Designing a nanobody against an Asp23/Gls24 family protein

The target is an Asp23/Gls24 family envelope stress response protein, or possibly one domain of it. Its sequence is: MSSKTVTLKVNSVNIPLSFFVQTYFDRVMDGIVGSLEHTGTVETLMLDGSKDAIALTLNGLPVAMNEFVRHIVRRTAEGMISSLRGVDQINTFNISVAAGK

The site includes strand residues between A53 and M65, the loop residue N66, a helix bearing E67, V69 and R70, and the stretch from I32 to T39.

The binder is a nanobody, numbered sequentially along its chain, and it starts as: QVQLQESGGGLVQAGGSLRLSCAASGRTSSIYIMGWFRQAPGKEREFVAAVFWKDGYTYYADSVKGRFTISRDNAKNTVFLQMNSLKPEDTAVYYCAGYDTRTGIVPLQDADYWGKGTQVTVSS

Folding the sequences together gives this model.
């Protein structure tokens, strides 16, 4: 049974996350990669966004996303992040999920 | 039906530079990402770099960041890999990879199209 650590940076600043928010982000990120075949166990997952770009990394390797998927993933991430107290504007963000011990 | 053809490989001394090219032909309008992988003898194929075709967003493996640059020429359906500060450990067969827009999300190692490869050898 693995535990996962979810971290969030917005505009290069770490944003503290409650247990509920960490769990919610973890489930959403699992859903995004759960449509992939051949993924195996997720050990690390990173989603990086900026104004013009979004990048997904799974177990240290980039994930290819077509324009439609990139759009959905970006809007999903921004919707979650913008709902947090203390987040006014999003110029860059990083959501990281790592399997714990 | 997309064909990928690499060129530009060769022998170079450590510290040198090479520029690889990959030309796509056939039904190229369906390609939305192109990239490079490499495979050294006795090792697994590893990711090197990729570029998103429409907006030019790029990905690099940590081992090549700052030394390699991927770029594209949309008019010629060609992607380039500029390799600088080459090291003997960069020696490998370099493969061009292409990703079809109908494949919405896929691990990058599972490209839809592959070239035949071009040999890069870096001597010490």
């Amino acid at each position: 049974m693995s535990s996962k650590t979810v971290t969030l940076k917005v505009n290069s600043v770490n944003i503290p996350l409650s247990f509920f928010v960490q769990t919610y982000f973890d489930r959403v990120m699992d859903g995004i990669v759960g449509s992939l075949e051949h993924t195996g166990t997720v050990e690390t997952l990173m989603l990086d966004g900026s104004k013009d770009a979004i990048a997904l990394t799974l177990n240290g390797l980039p994930v290819a996303m077509n324009e439609f998927v990139r759009h959905i993933v970006r809007r999903t991430a921004e919707g979650m992040i913008s709902s947090l107290r203390g987040v006014d504007q999003i110029n860059t963000f990083n959501i990281s999920v790592a399997a714990g011990k | 039906q997309v064909q990928l053809q690499e060129s530009g490989g060769g022998l170079v001394q450590a510290g040198g530079s090479l520029r690889l090219s990959c030309a796509a032909s056939g039904r190229t309008s369906s390609i939305y990402i192109m990239g490079w992988f490499r495979q050294a003898p006795g090792k697994e194929r590893e990711f090197v770099a990729a570029v998103f075709w429409k907006d030019g967003y790029t990905y690099y493996a940590d081992s090549v960041k700052g030394r390699f640059t991927i770029s594209r020429d949309n008019a010629k359906n060609t992607v380039f890999l500029q390799m600088n500060s080459l090291k003997p450990e960069d020696t490998a067969v370099y493969y061009c990879a292409g990703y079809d827009t109908r494949t919405g999300i896929v691990p990058l190692q599972d490209a839809d199209y592959w070239g035949k490869g071009t040999q890069v050898t870096v001597s010490s």

All structures and changes in binding here come from computation, not measurement. Each candidate makes swaps in the template, the best binder so far, and is compared with it.

1. In CDR2, Y59 rests against target A55 and P62. What does Y59->K do? Result: computed binding goes down, and the template stays. The candidate has no reliably modelled position on the target. A charged, flexible lysine is probably a poor substitute for a ring on this nonpolar patch.

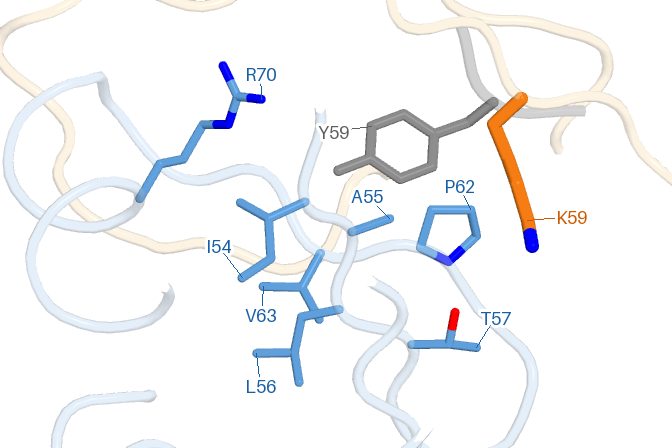
Y59->K near target A55 and P62, with the old side chain gray, the new one orange and target residues blue. Each close-up shows one of several predicted models, with close polar atoms joined by dashes; only those that persist from model to model count as bonds in the text.

2. Also in CDR2, F52 lies against target E67 and R70, while W53 has no stable contact. What follows from F52->I with W53->L? Result: the pair is predicted to be beneficial and enters the template. I52 only grazes R70, and L53 still has no lasting partner. Binder Y32 gains a hydrogen bond to the target M65 backbone, while binder K54 stops leaning on E67. These changes do not clearly explain the gain or assign it to either swap.

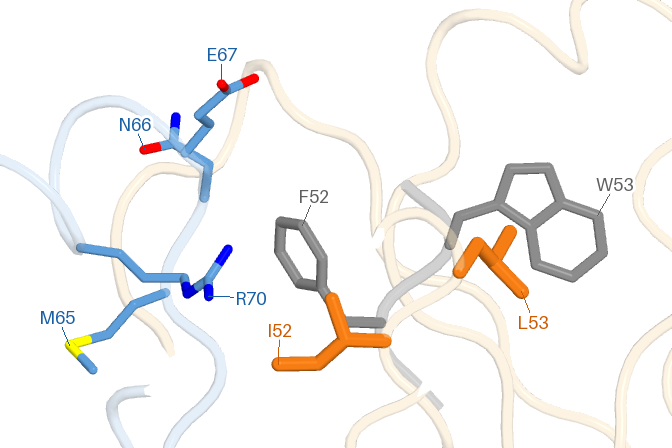
F52->I and W53->L near target E67 and R70.

3. The backbone of T101 in CDR3 hydrogen-bonds to target N66. Does T101->L help or hurt? Result: it is predicted to destabilize the complex and is dropped. No dependable binding geometry emerges. Leucine has the same backbone groups, so its greasier, larger side chain may disturb the loop that presents them.

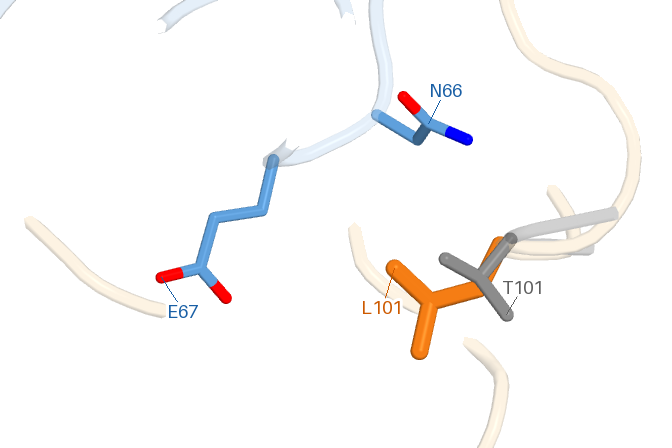
T101->L near target N66 and E67.

4. I105 in CDR3 nestles among target L36, V63, M65 and V69. How does I105->V fare? Result: the candidate is predicted to bind worse, so I105 stays. Its placement is uncertain, but valine, one carbon shorter, plausibly fits this hydrophobic pocket less well.

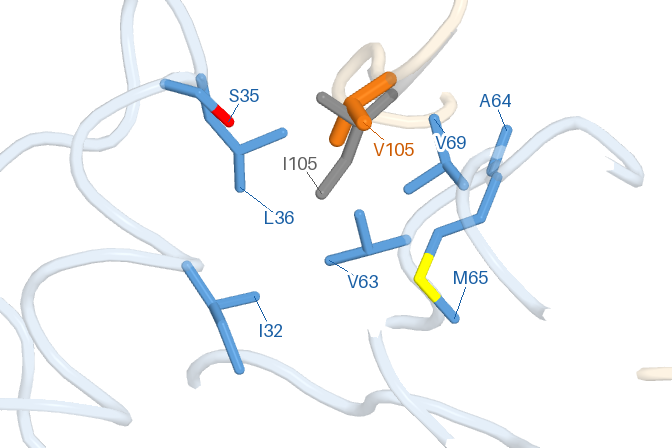
I105->V among target L36, V63, M65 and V69.

5. P107 in CDR3 touches target L36. What happens with P107->L? Result: computed binding goes up sharply, giving a new template. L107 meets target L58 and L61, and the nanobody shifts. Binder Y57 now hydrogen-bonds to the target I54 backbone and lies against R70, while binder Y32 loses its hold on M65 and N66, and binder D55 nears the like-charged E67. Leucine probably reaches nonpolar surface that proline cannot, and may also free the backbone.

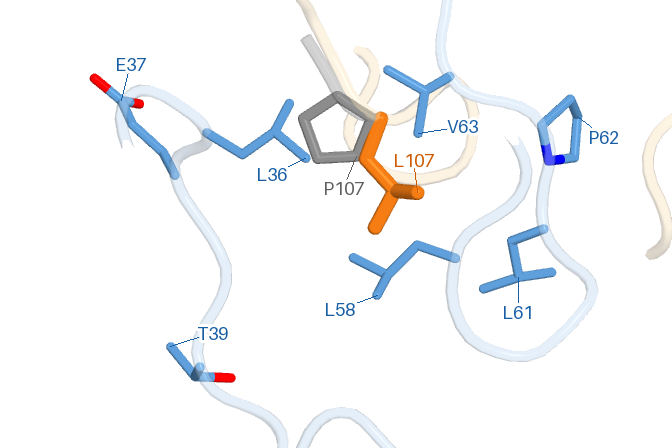
P107->L near target L36, L58 and L61.

6. Y32 in CDR1 now has no stable partner. What comes of Y32->F? Result: the swap is predicted to be neutral, and the template is unchanged. F32 settles against target N66, but apparently neither this contact nor the missing hydroxyl matters much.

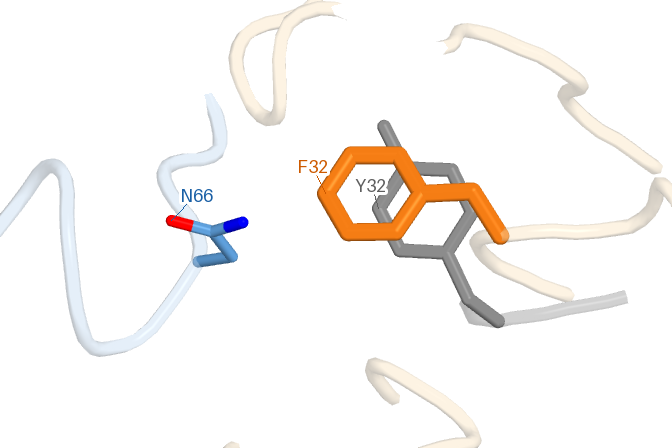
Y32->F beside target N66.

7. Q109 in CDR3 lies against target L61. What if Q109->S accompanies Y32->F, at the unengaged CDR1 position? Result: computed binding holds level, and neither swap is kept. F32 again meets target N66, and S109 still touches L61, suggesting that glutamine's length is dispensable.

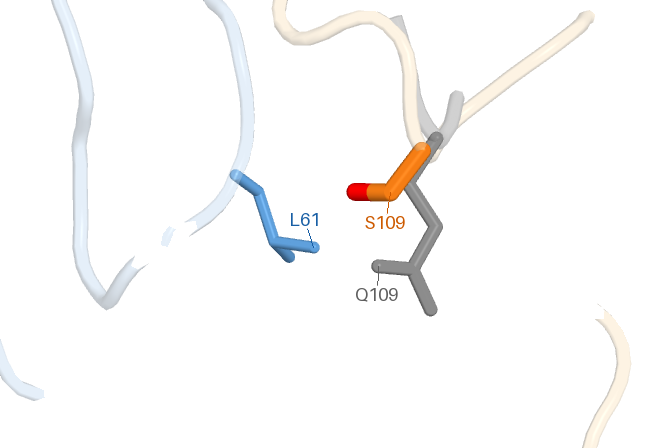
Q109->S beside target L61.

8. And what does Q109->S do alone, at that same contact with target L61? Result: it too is predicted to be neutral and is set aside. S109 only brushes L61, while binder I105 reaches target I32, and binder D110 touches and hydrogen-bonds to target H38. Extra contacts need not add up to a predicted gain.

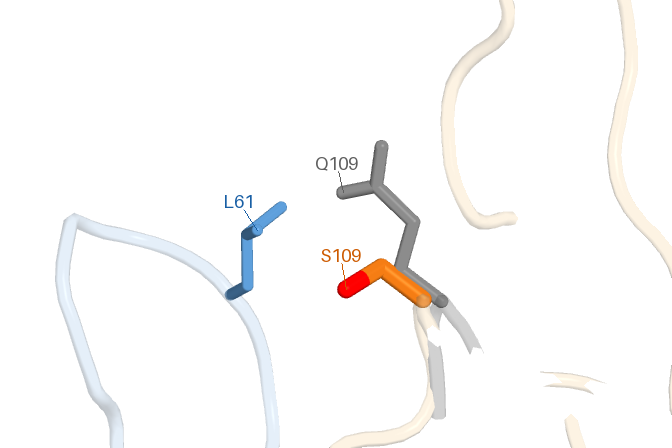
Q109->S, made alone, near target L61.

9. Y59 now touches target A64 and hydrogen-bonds to the M65 backbone, and L107 lies on target L58 and L61. How do Y59->M and L107->Y fare together? Result: the candidate is predicted to bind about as well, and the template stands. M59 keeps only A64. Y107 retains both leucines, adds target T39 and V63, and hydrogen-bonds to the T39 backbone. Binder T103 and I105 gain hydrogen bonds to target E37, but the backbone bond from binder G104 to N66 goes, as do contacts from I105 to M65 and L108 to A64. Gains and losses may cancel.

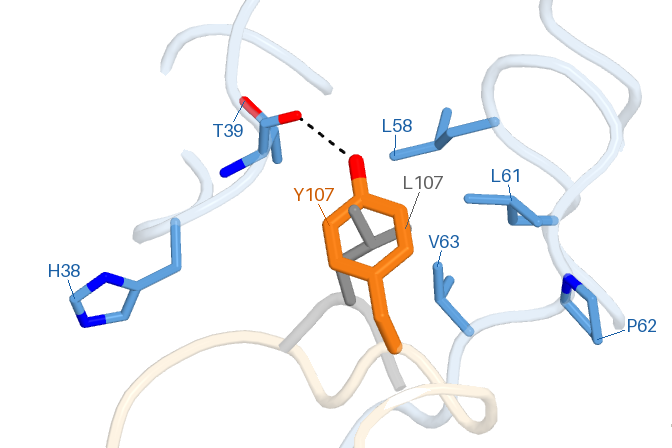
L107->Y near target T39, L58, L61 and V63.

10. V106 in CDR3 pairs backbone to backbone with target A64. What is the effect of V106->L? Result: it is predicted to destabilize the complex greatly and is discarded. L106 keeps the hydrogen bond and adds side-chain contact with A64, while binder L107 trades target L61 for T39. The contacts hardly account for so large a drop. Perhaps valine, branched close to the backbone, better supports a strand-like shape.

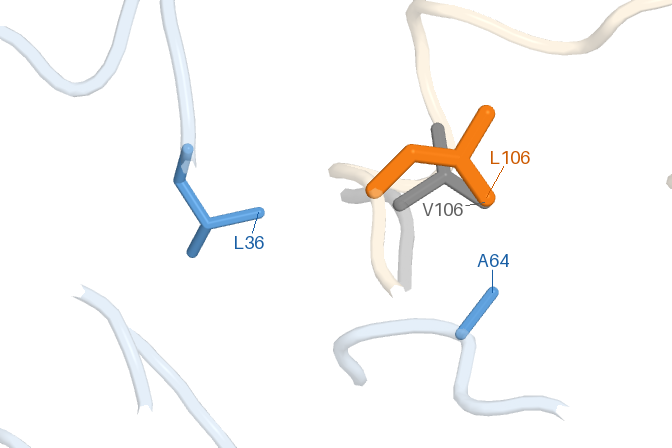
V106->L near target L36 and A64.

11. Neither Y32 nor the CDR3 residue D100 holds a steady contact with the target. What do Y32->F and D100->E do together? Result: they are predicted to stabilize the complex, and both join the template. F32 meets target N66, E100 stays unengaged, and binder Y57 loses its bond to target I54. Since Y32->F alone is neutral, D100->E seems to matter, by itself or with F32, though the contacts do not show how.

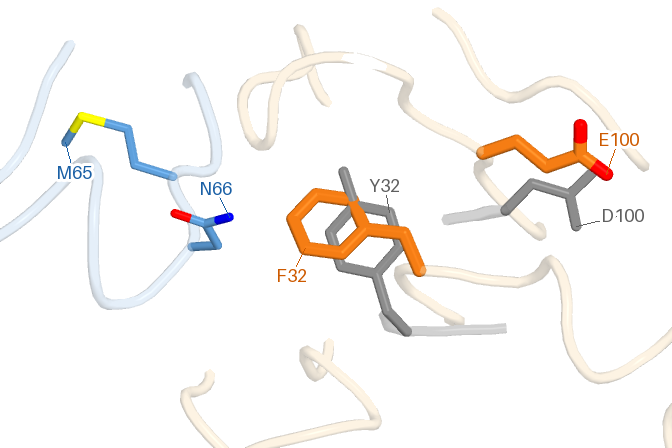
Y32->F and D100->E near target M65 and N66.

12. Q109 still lies against target L61. What does Q109->G bring? Result: computed binding goes up, and this becomes the template. G109 scarcely reaches L61. Binder Y57 regains its bond to the target I54 backbone and L107 adds target T39, though I105 leaves target S35. Because serine is neutral in an earlier template, glycine's backbone freedom may count for more than its size.

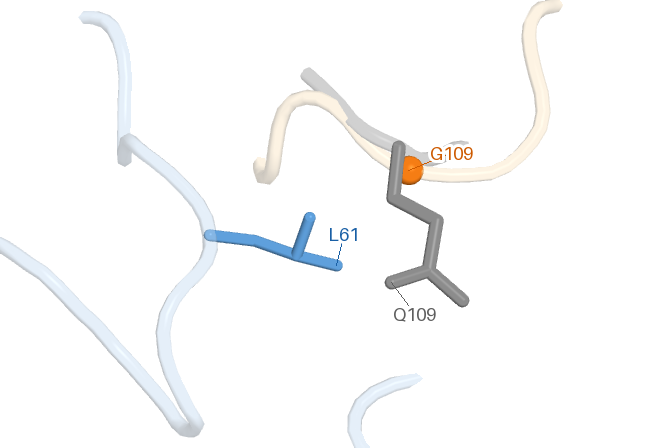
Q109->G beside target L61.

13. F32 touches target A64 and N66, and I105 sits among target L36, V63 and M65. What about F32->I with I105->W? Result: the candidate is predicted to bind much worse, and the template remains. I32 in the binder loses steady contact. W105 spreads further, onto target I32, S35, L56 and V69, while binder T103 leaves S35 and L107 leaves T39. Tryptophan may crowd the pocket, but the lost ring at position 32 could also be responsible.

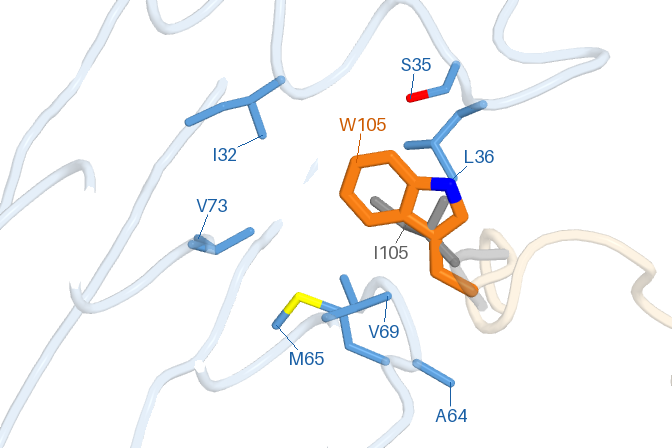
I105->W among target I32, L36, M65 and V69.

14. D55 in CDR2 forms a salt bridge with target R70 but sits near the like-charged E67. How does D55->L turn out? Result: it is predicted to be strongly deleterious, so D55 stays. L55 touches target N66, and the bridge is gone. Binder Y57 and Y59 lose their bonds to the target backbone, although Y57 finds a new one with E67. The attraction to R70 likely outweighs the repulsion from E67.

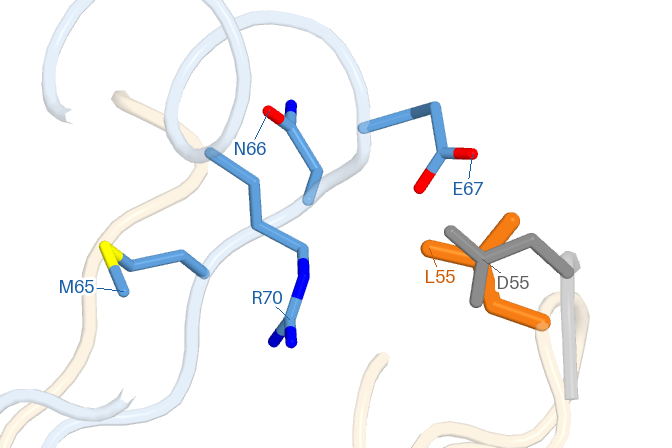
D55->L near target N66, E67 and R70.

15. L108 in CDR3 pairs with the target P62 backbone and covers P62 and A64, while G109 just skims target L61. What do L108->I and G109->D yield? Result: computed binding goes down steeply, and both are rejected. I108 holds P62 but loses A64, D109 lies against L61, and binder L107 loses target T39. Altered branching, a charge beside leucine or lost glycine flexibility could each contribute.

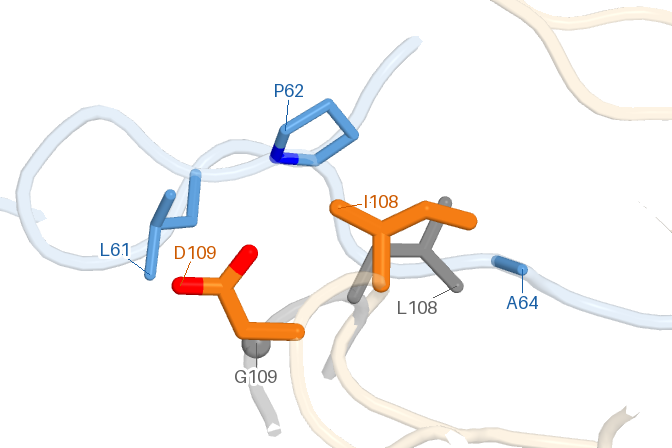
L108->I and G109->D near target L61, P62 and A64.

16. Y59 touches target A64 and bonds to the M65 backbone, and L107 touches target T39 and L61. What happens with Y59->R and L107->M? Result: the pair is predicted to destabilize the complex severely, and the template stays. R59 moves onto target A55 and P62, hydrogen-bonding to T57 and the backbones of L56 and V63. M107 meets target L58, L61 and V63, and binder T103 leaves S35. As with lysine, a positive charge at 59 may be costly, but the two swaps cannot be separated.

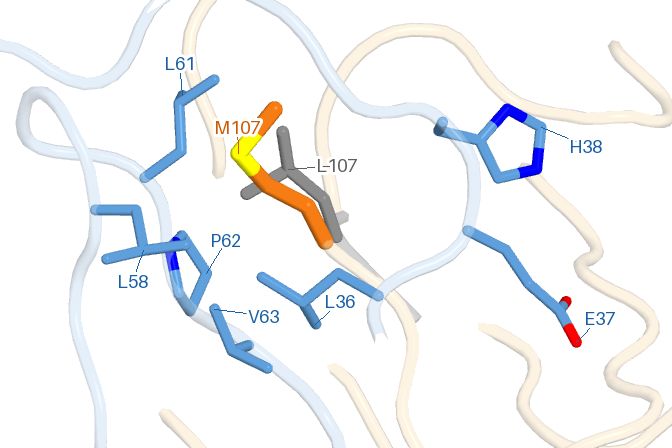
L107->M near target L58, L61 and V63.

The best design is candidate 12, carrying Y32->F, F52->I, W53->L, D100->E, P107->L and Q109->G. It has a confidently modelled interface and is predicted to bind far better than the start: QVQLQESGGGLVQAGGSLRLSCAASGRTSSIFIMGWFRQAPGKEREFVAAVILKDGYTYYADSVKGRFTISRDNAKNTVFLQMNSLKPEDTAVYYCAGYETRTGIVLLGDADYWGKGTQVTVSS

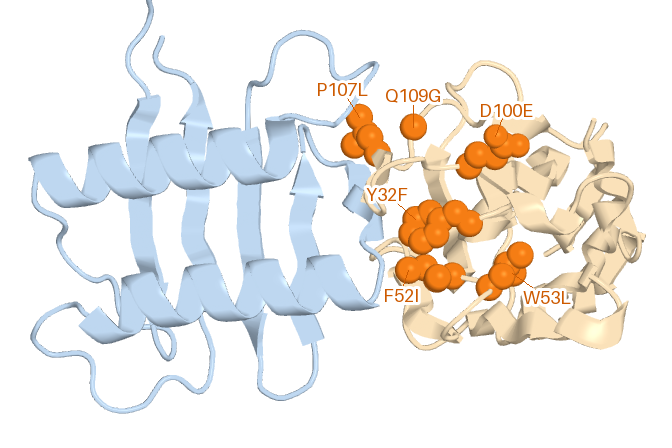
The final complex, with the target pale blue, the binder pale orange and side chains that differ from the start as orange spheres.

What does this target want? The predictions favor a CDR3 whose G104, V106 and L108 pair with the target backbone at N66, A64 and P62. They favor fitted hydrophobic side chains: isoleucine at binder position 105 among target L36, V63 and M65, valine at 106, and leucine at 107 against target T39 and L61, with glycine at 109.

Around this core, the favored binder keeps an acid at 55 for target R70, tyrosines at 57 and 59 that bond to the target backbone, and R102 in a salt bridge with target E37, though positions 57 and 102 are never varied. The predictions argue against leucine at 55, 101 or 106, valine at 105 and a positive charge at 59. Tryptophan at 105 and aspartate at 109 are suspect too, although each is tried only alongside another swap.